Q: What surface of the target does this antibody Fv cover?

A: The target is a DUF4913 domain-containing protein from Nocardia. The Fv covers a loop near the start of its sequence and a neighbouring, largely nonpolar helical face. The structures here are models, and every effect on binding comes from computation rather than experiment.

Q: Here is the target sequence: MTAPAAPKPHFRSVGAFVERWLLPTLAGKRAAAGGGSGRVWCPEWWRHPQVAVRLTALWLTWEAARASGTADAMSTWWLHHADPHLRVLCDADNGPMYRCTTRHHDLPPYPSEPVPPGWFDDE

And here is the starting Fv: VH: EVQLQQSGAEIVRSGASVKLSCAASGFIFALSEMHWVKQRPEQGLEWIGWIRIYIGMIAYAPKFQGKATMTADTSSNTAYLQLSRLTSEDTAVYFCNGNILDAVIQLERYWGQGTTLTVSS VL: DVLMTQTPLSLPVSLGDQASISCRSSQSLLHSDGNNYLEWYLQKPGQSPKLLIYKASNRYSGVPDRFSGSGSGTDFTLKISRVEAEDLGVYYCFQDLENPNTFGGGTKLEIK

Modelled complex:
């Protein structure tokens, strides 16, 4: 017998997942403007490339956990995917959204010099 | 710039297998869903299946279950379509189509140029 | 499988005419999120398909505003307000709600 096709995603985009499920599910202390303890979340989070990419990965692993049918899948998702990503993303000191206590602020990319020819790959 | 570059035309004997490729650039391949579409000469479009790269989840149209095998190589950012036990019914143009999932506001859909497969007797 | 029925199969027009293409699905394409997962594509001879409309009524980036999509549930329409030479080709509707994804049979837009 052939294996059943994987299901269509419950949330049809990372945006729907974040807005309709993730953010309403999260709660916690928020950092005030000017710093302090707590989490930070940019209201235009999608404008941060790292945030967008990590939340997309988080959404896709959530969809896989939902579809798996194993009893511990969602607990595993929180412990192995959600908590580590959110710890980085919401970090008020060093996270990609650390400046965005009230509104969006862009961050410049890290600098890099051109890698010398042949340094890593002889092709 | 986003590109999906498909492999060149193939002429393959009936009964053999073939592996078509779709090389991606300009986006995060791992965070995409790749679709394959068949179009026989002078015919409409037929959906073969999708592969969600990051998790490796797959859905095939029932007609292509056992005929088509979709795979992906994240080290080369390339999706593959393998077709087995070829017959004249498999003579067609095959398109890849990428749904780039890391775009949070807008659907991003890109099509490769198509690969012509001719199955000879 | 969701059957997608397009009418007409061929639509001869004069440049500047309005064109209207119908697509009917064998079951509703309305998702619980309120969207209809129905897309419209144009395929010109020798080219790959190009997306025109997604979620029944939203124009894809770069698509001229003379293209509009409407409908909900099982009945959908693509309209072209003033046909131009670049609009000629075969139009396909496509559903992305249920596996397997399915295309309509196509509508050829051609000059009278």
């Amino acid at each position: 017998m052939t294996a059943p096709a994987a299901p269509k995603p419950h949330f049809r985009s990372v945006g729907a997942f974040v807005e309709r499920w993730l953010l309403p599910t999260l709660a916690g202390k928020r950092a005030a403007a000017g710093g302090g303890s707590g989490r930070v979340w940019c209201p235009e989070w999608w404008r941060h490339p790292q945030v967008a990419v990590r939340l997309t990965a988080l959404w896709l692993t959530w969809e896989a956990a939902r579809a798996s049918g194993t009893a511990d899948a969602m607990s595993t998702w929180w412990l192995h995917h959600a908590d580590p990503h959110l710890r980085v993303l919401c970090d008020a000191d060093n996270g990609p959204m650390y400046r965005c206590t009230t509104r969006h602020h862009d961050l410049p990319p890290y600098p890099s010099e051109p890698v010398p020819p042949g340094w890593f790959d002889d092709e | 710039e986003v590109q999906l570059q498909q492999s060149g035309a193939e002429i393959v004997r009936s009964g053999a297998s073939v592996k078509l490729s779709c090389a991606a650039s300009g986006f995060i391949f791992a965070l995409s869903e790749m679709h394959w579409v068949k179009q026989r000469p002078e015919q409409g479009l037929e959906w073969i299946g999708w592969i969600r790269i990051y998790i490796g989840m797959i859905a095939y149209a029932p007609k292509f279950q056992g005929k088509a095998t979709m795979t992906a190589d994240t080290s080369s950012n390339t999706a593959y379509l393998q077709l087995s036990r070829l017959t004249s019914e498999d003579t067609a143009v095959y398109f890849c189509n990428g749904n780039i999932l890391d775009a949070v506001i807008q659907l991003e859909r890109y099509w490769g140029q198509g690969t012509t497969l001719t199955v000879s007797s | 499988d969701v059957l997608m029925t397009q009418t007409p199969l061929s639509l001869p027009v004069s440049l500047g005419d309005q064109a209207s293409i119908s697509c009917r699905s064998s079951q509703s394409l309305l998702h619980s999120d309120g969207n209809n997962y129905l897309e419209w594509y144009l395929q010109k001879p020798g080219q790959s398909p190009k997306l025109l409309i997604y979620k029944a009524s939203n124009r894809y980036s770069g698509v001229p505003d003379r293209f509009s999509g409407s409908g909900s549930g099982t009945d959908f329409t693509l309209k072209i307000s003033r046909v131009e030479a670049e609009d000629l080709g075969v139009y396909y509707c496509f559903q992305d709600l249920e596996n397997p994804n399915t295309f309509g049979g196509g509508t050829k837009l051609e000059i009278k």

How are residues named?

A: Numbering runs sequentially along each chain, without an antibody scheme. HC marks the heavy chain and LC the light chain; unmarked residues belong to the target. Each trial is compared with the template, the best design so far.

Q: LC Y37, in CDR-L1, lies against R12. Is predicted binding lost with LC Y37->R?

A: Yes, it declines sharply, so the tyrosine stays. The variant cannot be placed reliably, leaving its contacts unknown. Plausibly, a positive charge is repelled by R12 where an aromatic ring sits comfortably.

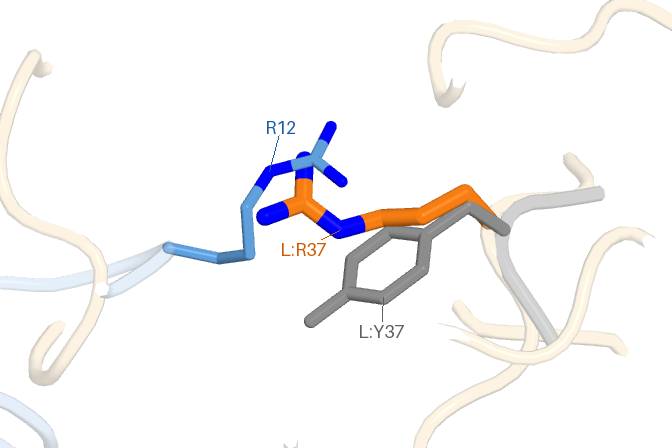
LC Y37->R near R12, with the variant laid onto the earlier pose; close-ups show the old side chain gray, the new one orange and target residues blue. Each close-up shows one of several predicted models, with close polar atoms joined by dashes; a bond that most other predictions lack is treated as absent in the text.

Q: HC Y54, in CDR-H2, touches A57, L60 and T61. Is the interaction likely to be reinforced by HC Y54->L?

A: Yes, likely reinforced, and this becomes the template. Leucine keeps A57 and L60, both it and HC I55 are clear of T61, and LC H31 gains R12. A compact aliphatic group may fit this nonpolar patch better.

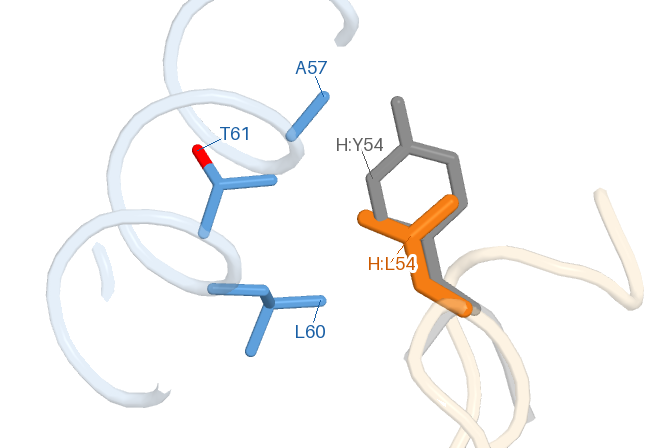
HC Y54->L with A57, L60 and T61.

Q: In the same loop, HC M57 rests on A6 and A64. Would HC M57->W make a stronger or weaker candidate for binding?

A: Stronger, the predictions suggest, so it is carried forward. Tryptophan adds P7, E63 and A67, while several contacts shift elsewhere. A flat ring probably suits this spot between the target's loop and helix better than a flexible chain.

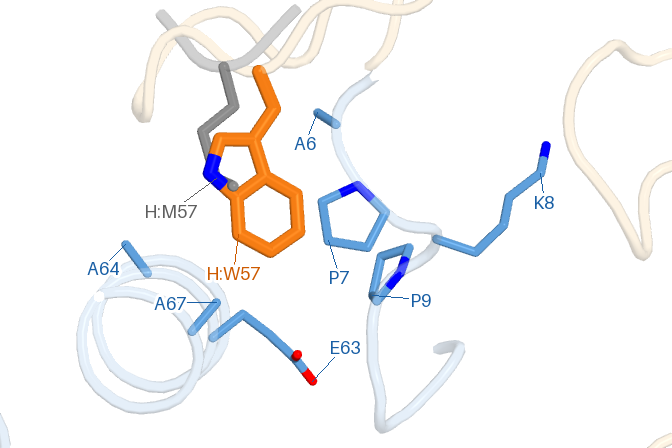
HC M57->W with A6, P7, K8, P9, E63, A64 and A67.

Q: Nearby, HC A59 starts out against A5. In the model, does HC A59->G tighten or loosen the complex?

A: It loosens the complex, so alanine remains. Glycine only grazes A5 and A6, and HC W50 loses P7, although LC N99 gains contact with K8. Removing the methyl group may cost both packing and backbone rigidity.

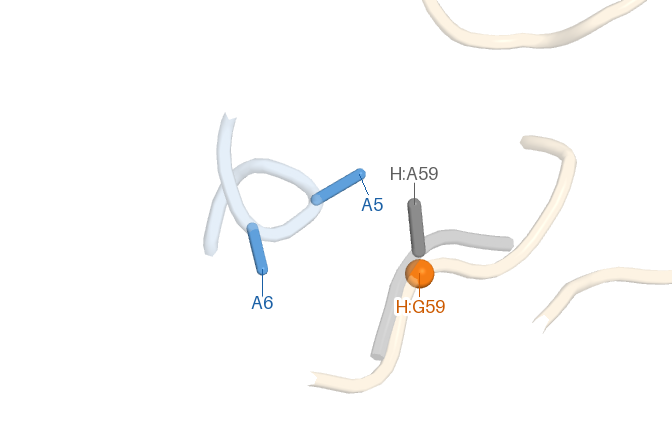
HC A59->G with A5 and A6.

Q: HC D102, in CDR-H3, has no consistent target contact. Does predicted binding suffer with HC D102->Y?

A: No, it's preserved, and the template is unchanged. Tyrosine reaches V53 and T56, and HC L101 gains W59 and L60, but HC I105 leaves P49 and A52. Gains and losses may cancel.

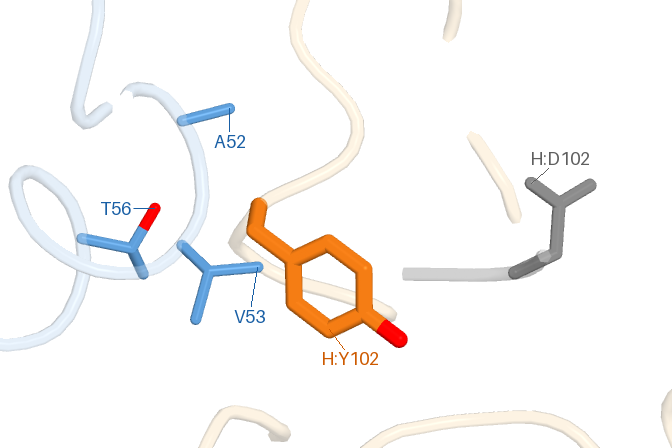
HC D102->Y with A52, V53 and T56, the old binder laid onto the new pose.

Q: HC R52, in CDR-H2, lies against W59 and L60. Is HC R52->I likely to reinforce the interaction?

A: Yes, it likely does, and this is the new template. Isoleucine touches P9 and L60, HC L101 gains W59 and L60, and HC D102 gains V53, while HC I105 loses P49 and A52. These nonpolar surroundings probably favor a hydrophobic group long enough to span P9 and L60.

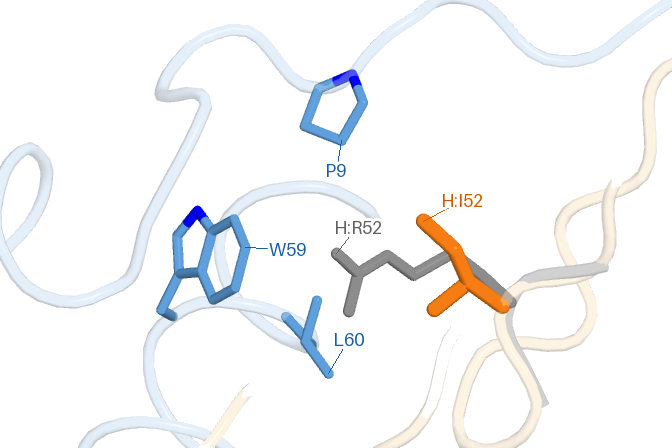
HC R52->I with P9, W59 and L60.

Q: HC I55, also in CDR-H2, contacts L60 and A64. Would the HC I55->Y variant be a stronger or weaker candidate?

A: Much weaker in the model, so isoleucine stays. Tyrosine retains only A64, and HC I52 loses P9. The long ring may not fit against L60, disturbing its neighbours as well.

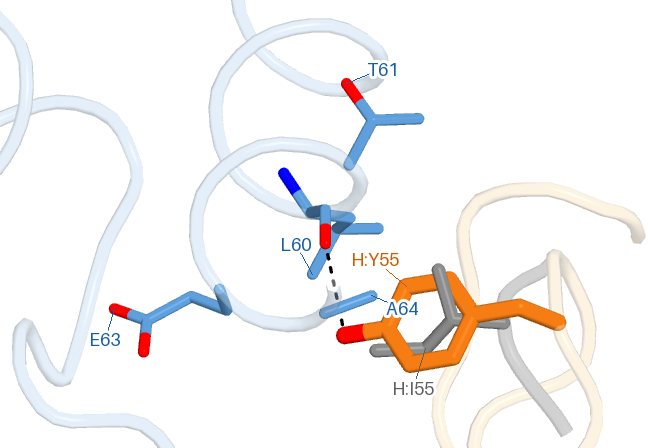
HC I55->Y with L60, T61, E63 and A64.

Q: LC L97, in CDR-L3, only brushes K8 and R12. Does LC L97->F tighten or loosen the modelled complex?

A: Neither; it is essentially unchanged, and leucine is kept. Phenylalanine is just as marginal, so the extra bulk apparently finds little to grip.

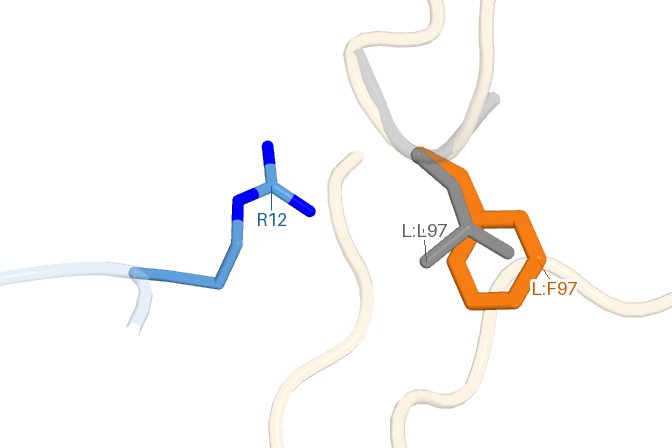
LC L97->F with R12.

Q: At that same lightly touching position, is predicted binding lost with LC L97->N?

A: No, it holds steady, and the template stands. Asparagine also just skims K8 and R12. With aliphatic, aromatic and polar groups faring alike, this side chain seems to contribute little.

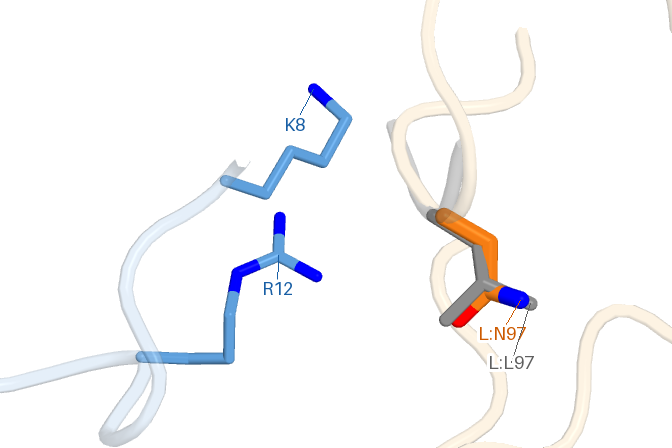
LC L97->N with K8 and R12.

Q: HC L31, in CDR-H1, covers V53, T56 and A57. Is the interaction likely to be reinforced by HC L31->W?

A: No, likely undermined, so leucine remains. Tryptophan keeps all three and adds a hydrogen bond to the backbone of V53, while HC I55 regains T61. The contacts don't explain the decline, though crowding is possible.

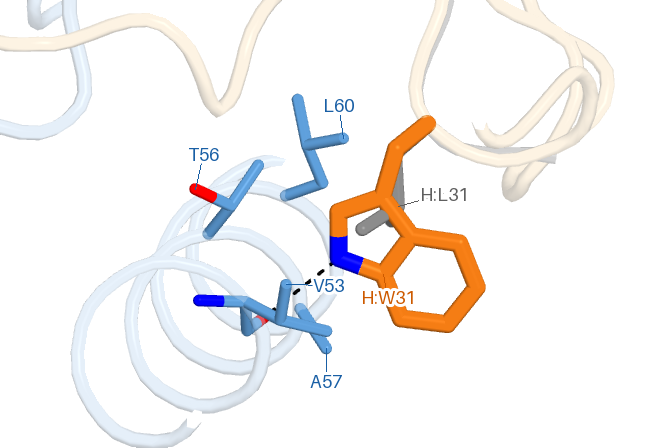
HC L31->W with V53, T56, A57 and L60.

Q: LC N99, in CDR-L3, hydrogen-bonds to the backbone of A6 and leans on K8. Would LC N99->F give a stronger or weaker candidate?

A: Weaker, by the predictions, and it is dropped. Phenylalanine keeps K8 but cannot make the hydrogen bond. HC W50 trades A6 and P7 for P9, which HC I52 loses. The amide probably helps hold the target's loop in position.

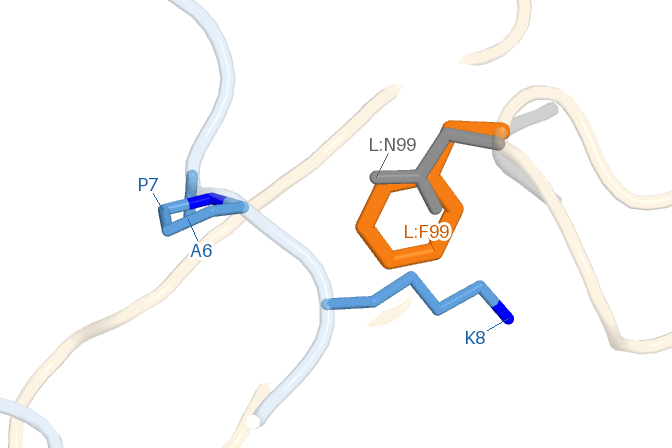
LC N99->F with A6, P7 and K8.

Q: HC I58, in CDR-H2, forms a backbone-to-backbone hydrogen bond with A6. In the model, does HC I58->L tighten or loosen the complex?

A: Neither, so the template keeps isoleucine. Leucine makes the same bond, presumably because it involves no side-chain atoms.

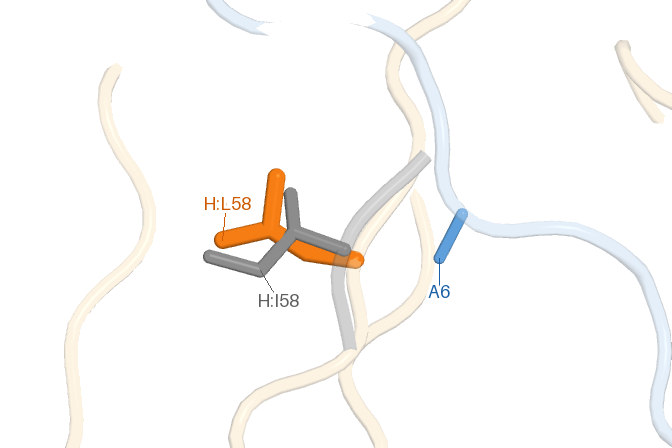
HC I58->L with A6.

Q: HC I105, in CDR-H3, sits against W46. Does predicted binding drop with HC I105->P?

A: No, it's about the same, and the mutation is not kept. Proline still touches W46, though HC V104 loses W45. Either nonpolar side chain seems adequate against the indole ring.

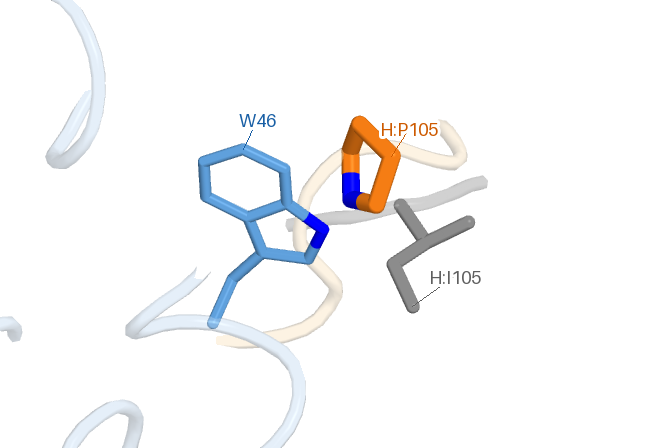
HC I105->P with W46.

Q: LC D96, in CDR-L3, forms salt bridges with K8 and R12, and its backbone hydrogen-bonds to R12. Is LC D96->S likely to reinforce the interaction?

A: No, it likely undermines it, so aspartate stays. Serine's backbone hydrogen-bonds to both residues, but the salt bridges vanish, and CDR-H3 loses contacts with W45, V53 and T56. This basic pair probably needs a negative partner.

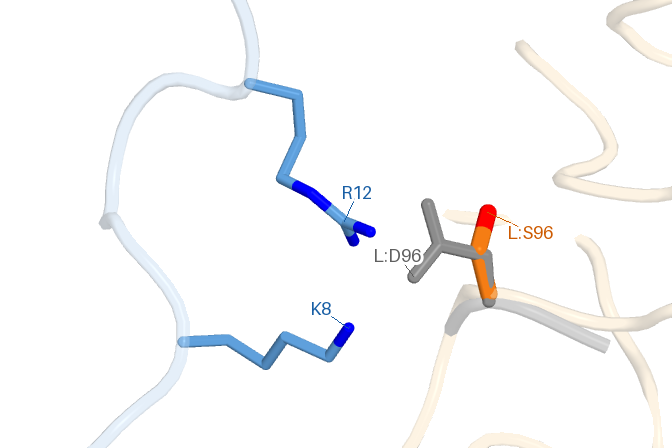
LC D96->S with K8 and R12.

Q: HC I52 spans P9 and L60. Would HC I52->T make a stronger or weaker candidate?

A: Weaker, the model suggests, so isoleucine is retained. Threonine reaches only L60, and among other shifts HC W50 loses A6 and P7. It is branched like isoleucine, but probably too short and polar to link loop and helix.

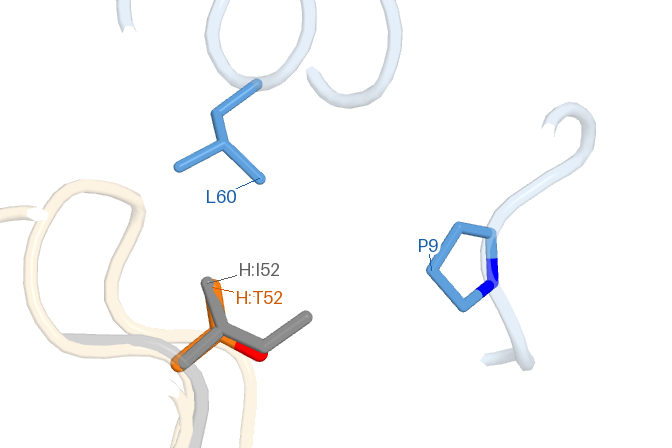
HC I52->T with P9 and L60.

Q: HC W57 touches A6, P7, E63, A64 and A67. Does HC W57->H tighten or loosen the modelled complex?

A: Neither; it is about level, and tryptophan stays. Histidine touches only A6 and A64, as methionine did, and HC I52 loses P9. Tryptophan's wider reach therefore seems dispensable, and the flat ring both share may matter more.

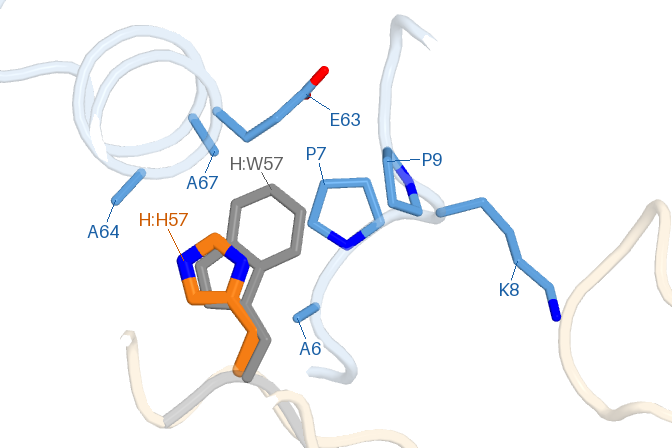
HC W57->H with A6, P7, K8, P9, E63, A64 and A67.

Q: Which design is best overall?

A: The one carrying HC R52->I/Y54->L/M57->W, all in CDR-H2. It is predicted to bind far better than the starting Fv, with a confidently modelled interface.

Its sequence is: VH: EVQLQQSGAEIVRSGASVKLSCAASGFIFALSEMHWVKQRPEQGLEWIGWIIILIGWIAYAPKFQGKATMTADTSSNTAYLQLSRLTSEDTAVYFCNGNILDAVIQLERYWGQGTTLTVSS VL: DVLMTQTPLSLPVSLGDQASISCRSSQSLLHSDGNNYLEWYLQKPGQSPKLLIYKASNRYSGVPDRFSGSGSGTDFTLKISRVEAEDLGVYYCFQDLENPNTFGGGTKLEIK

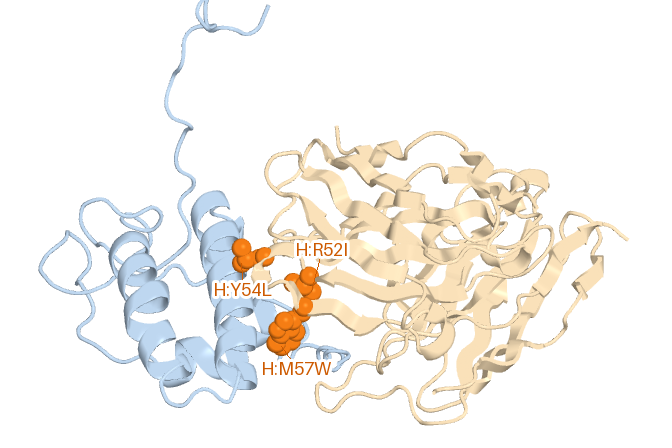
The final complex, with the target pale blue, the binder pale orange and the side chains that differ from the start as orange spheres.

Q: What does this target want from a binder?

A: On the helical face, the predictions favor medium-sized aliphatic side chains: HC L31 against V53, T56 and A57, and HC I52, L54 and I55 around L60. Between loop and helix, they favor a ring at HC 57, either tryptophan or histidine.

Along the target's loop, they favor more specific partners: the negative charge of LC D96 for K8 and R12, the ring of LC Y37 beside R12, the amide of LC N99 for the A6 backbone, and alanine over glycine at HC 59. LC 97 and HC 58, 102 and 105 tolerate the substitutions tried, without predicted gain.

Above all, the predictions argue against arginine at LC 37 and tyrosine at HC 55. They also disfavor large aromatics at HC 31, HC 54 and LC 99, arginine or threonine at HC 52, and removing the charge at LC 96.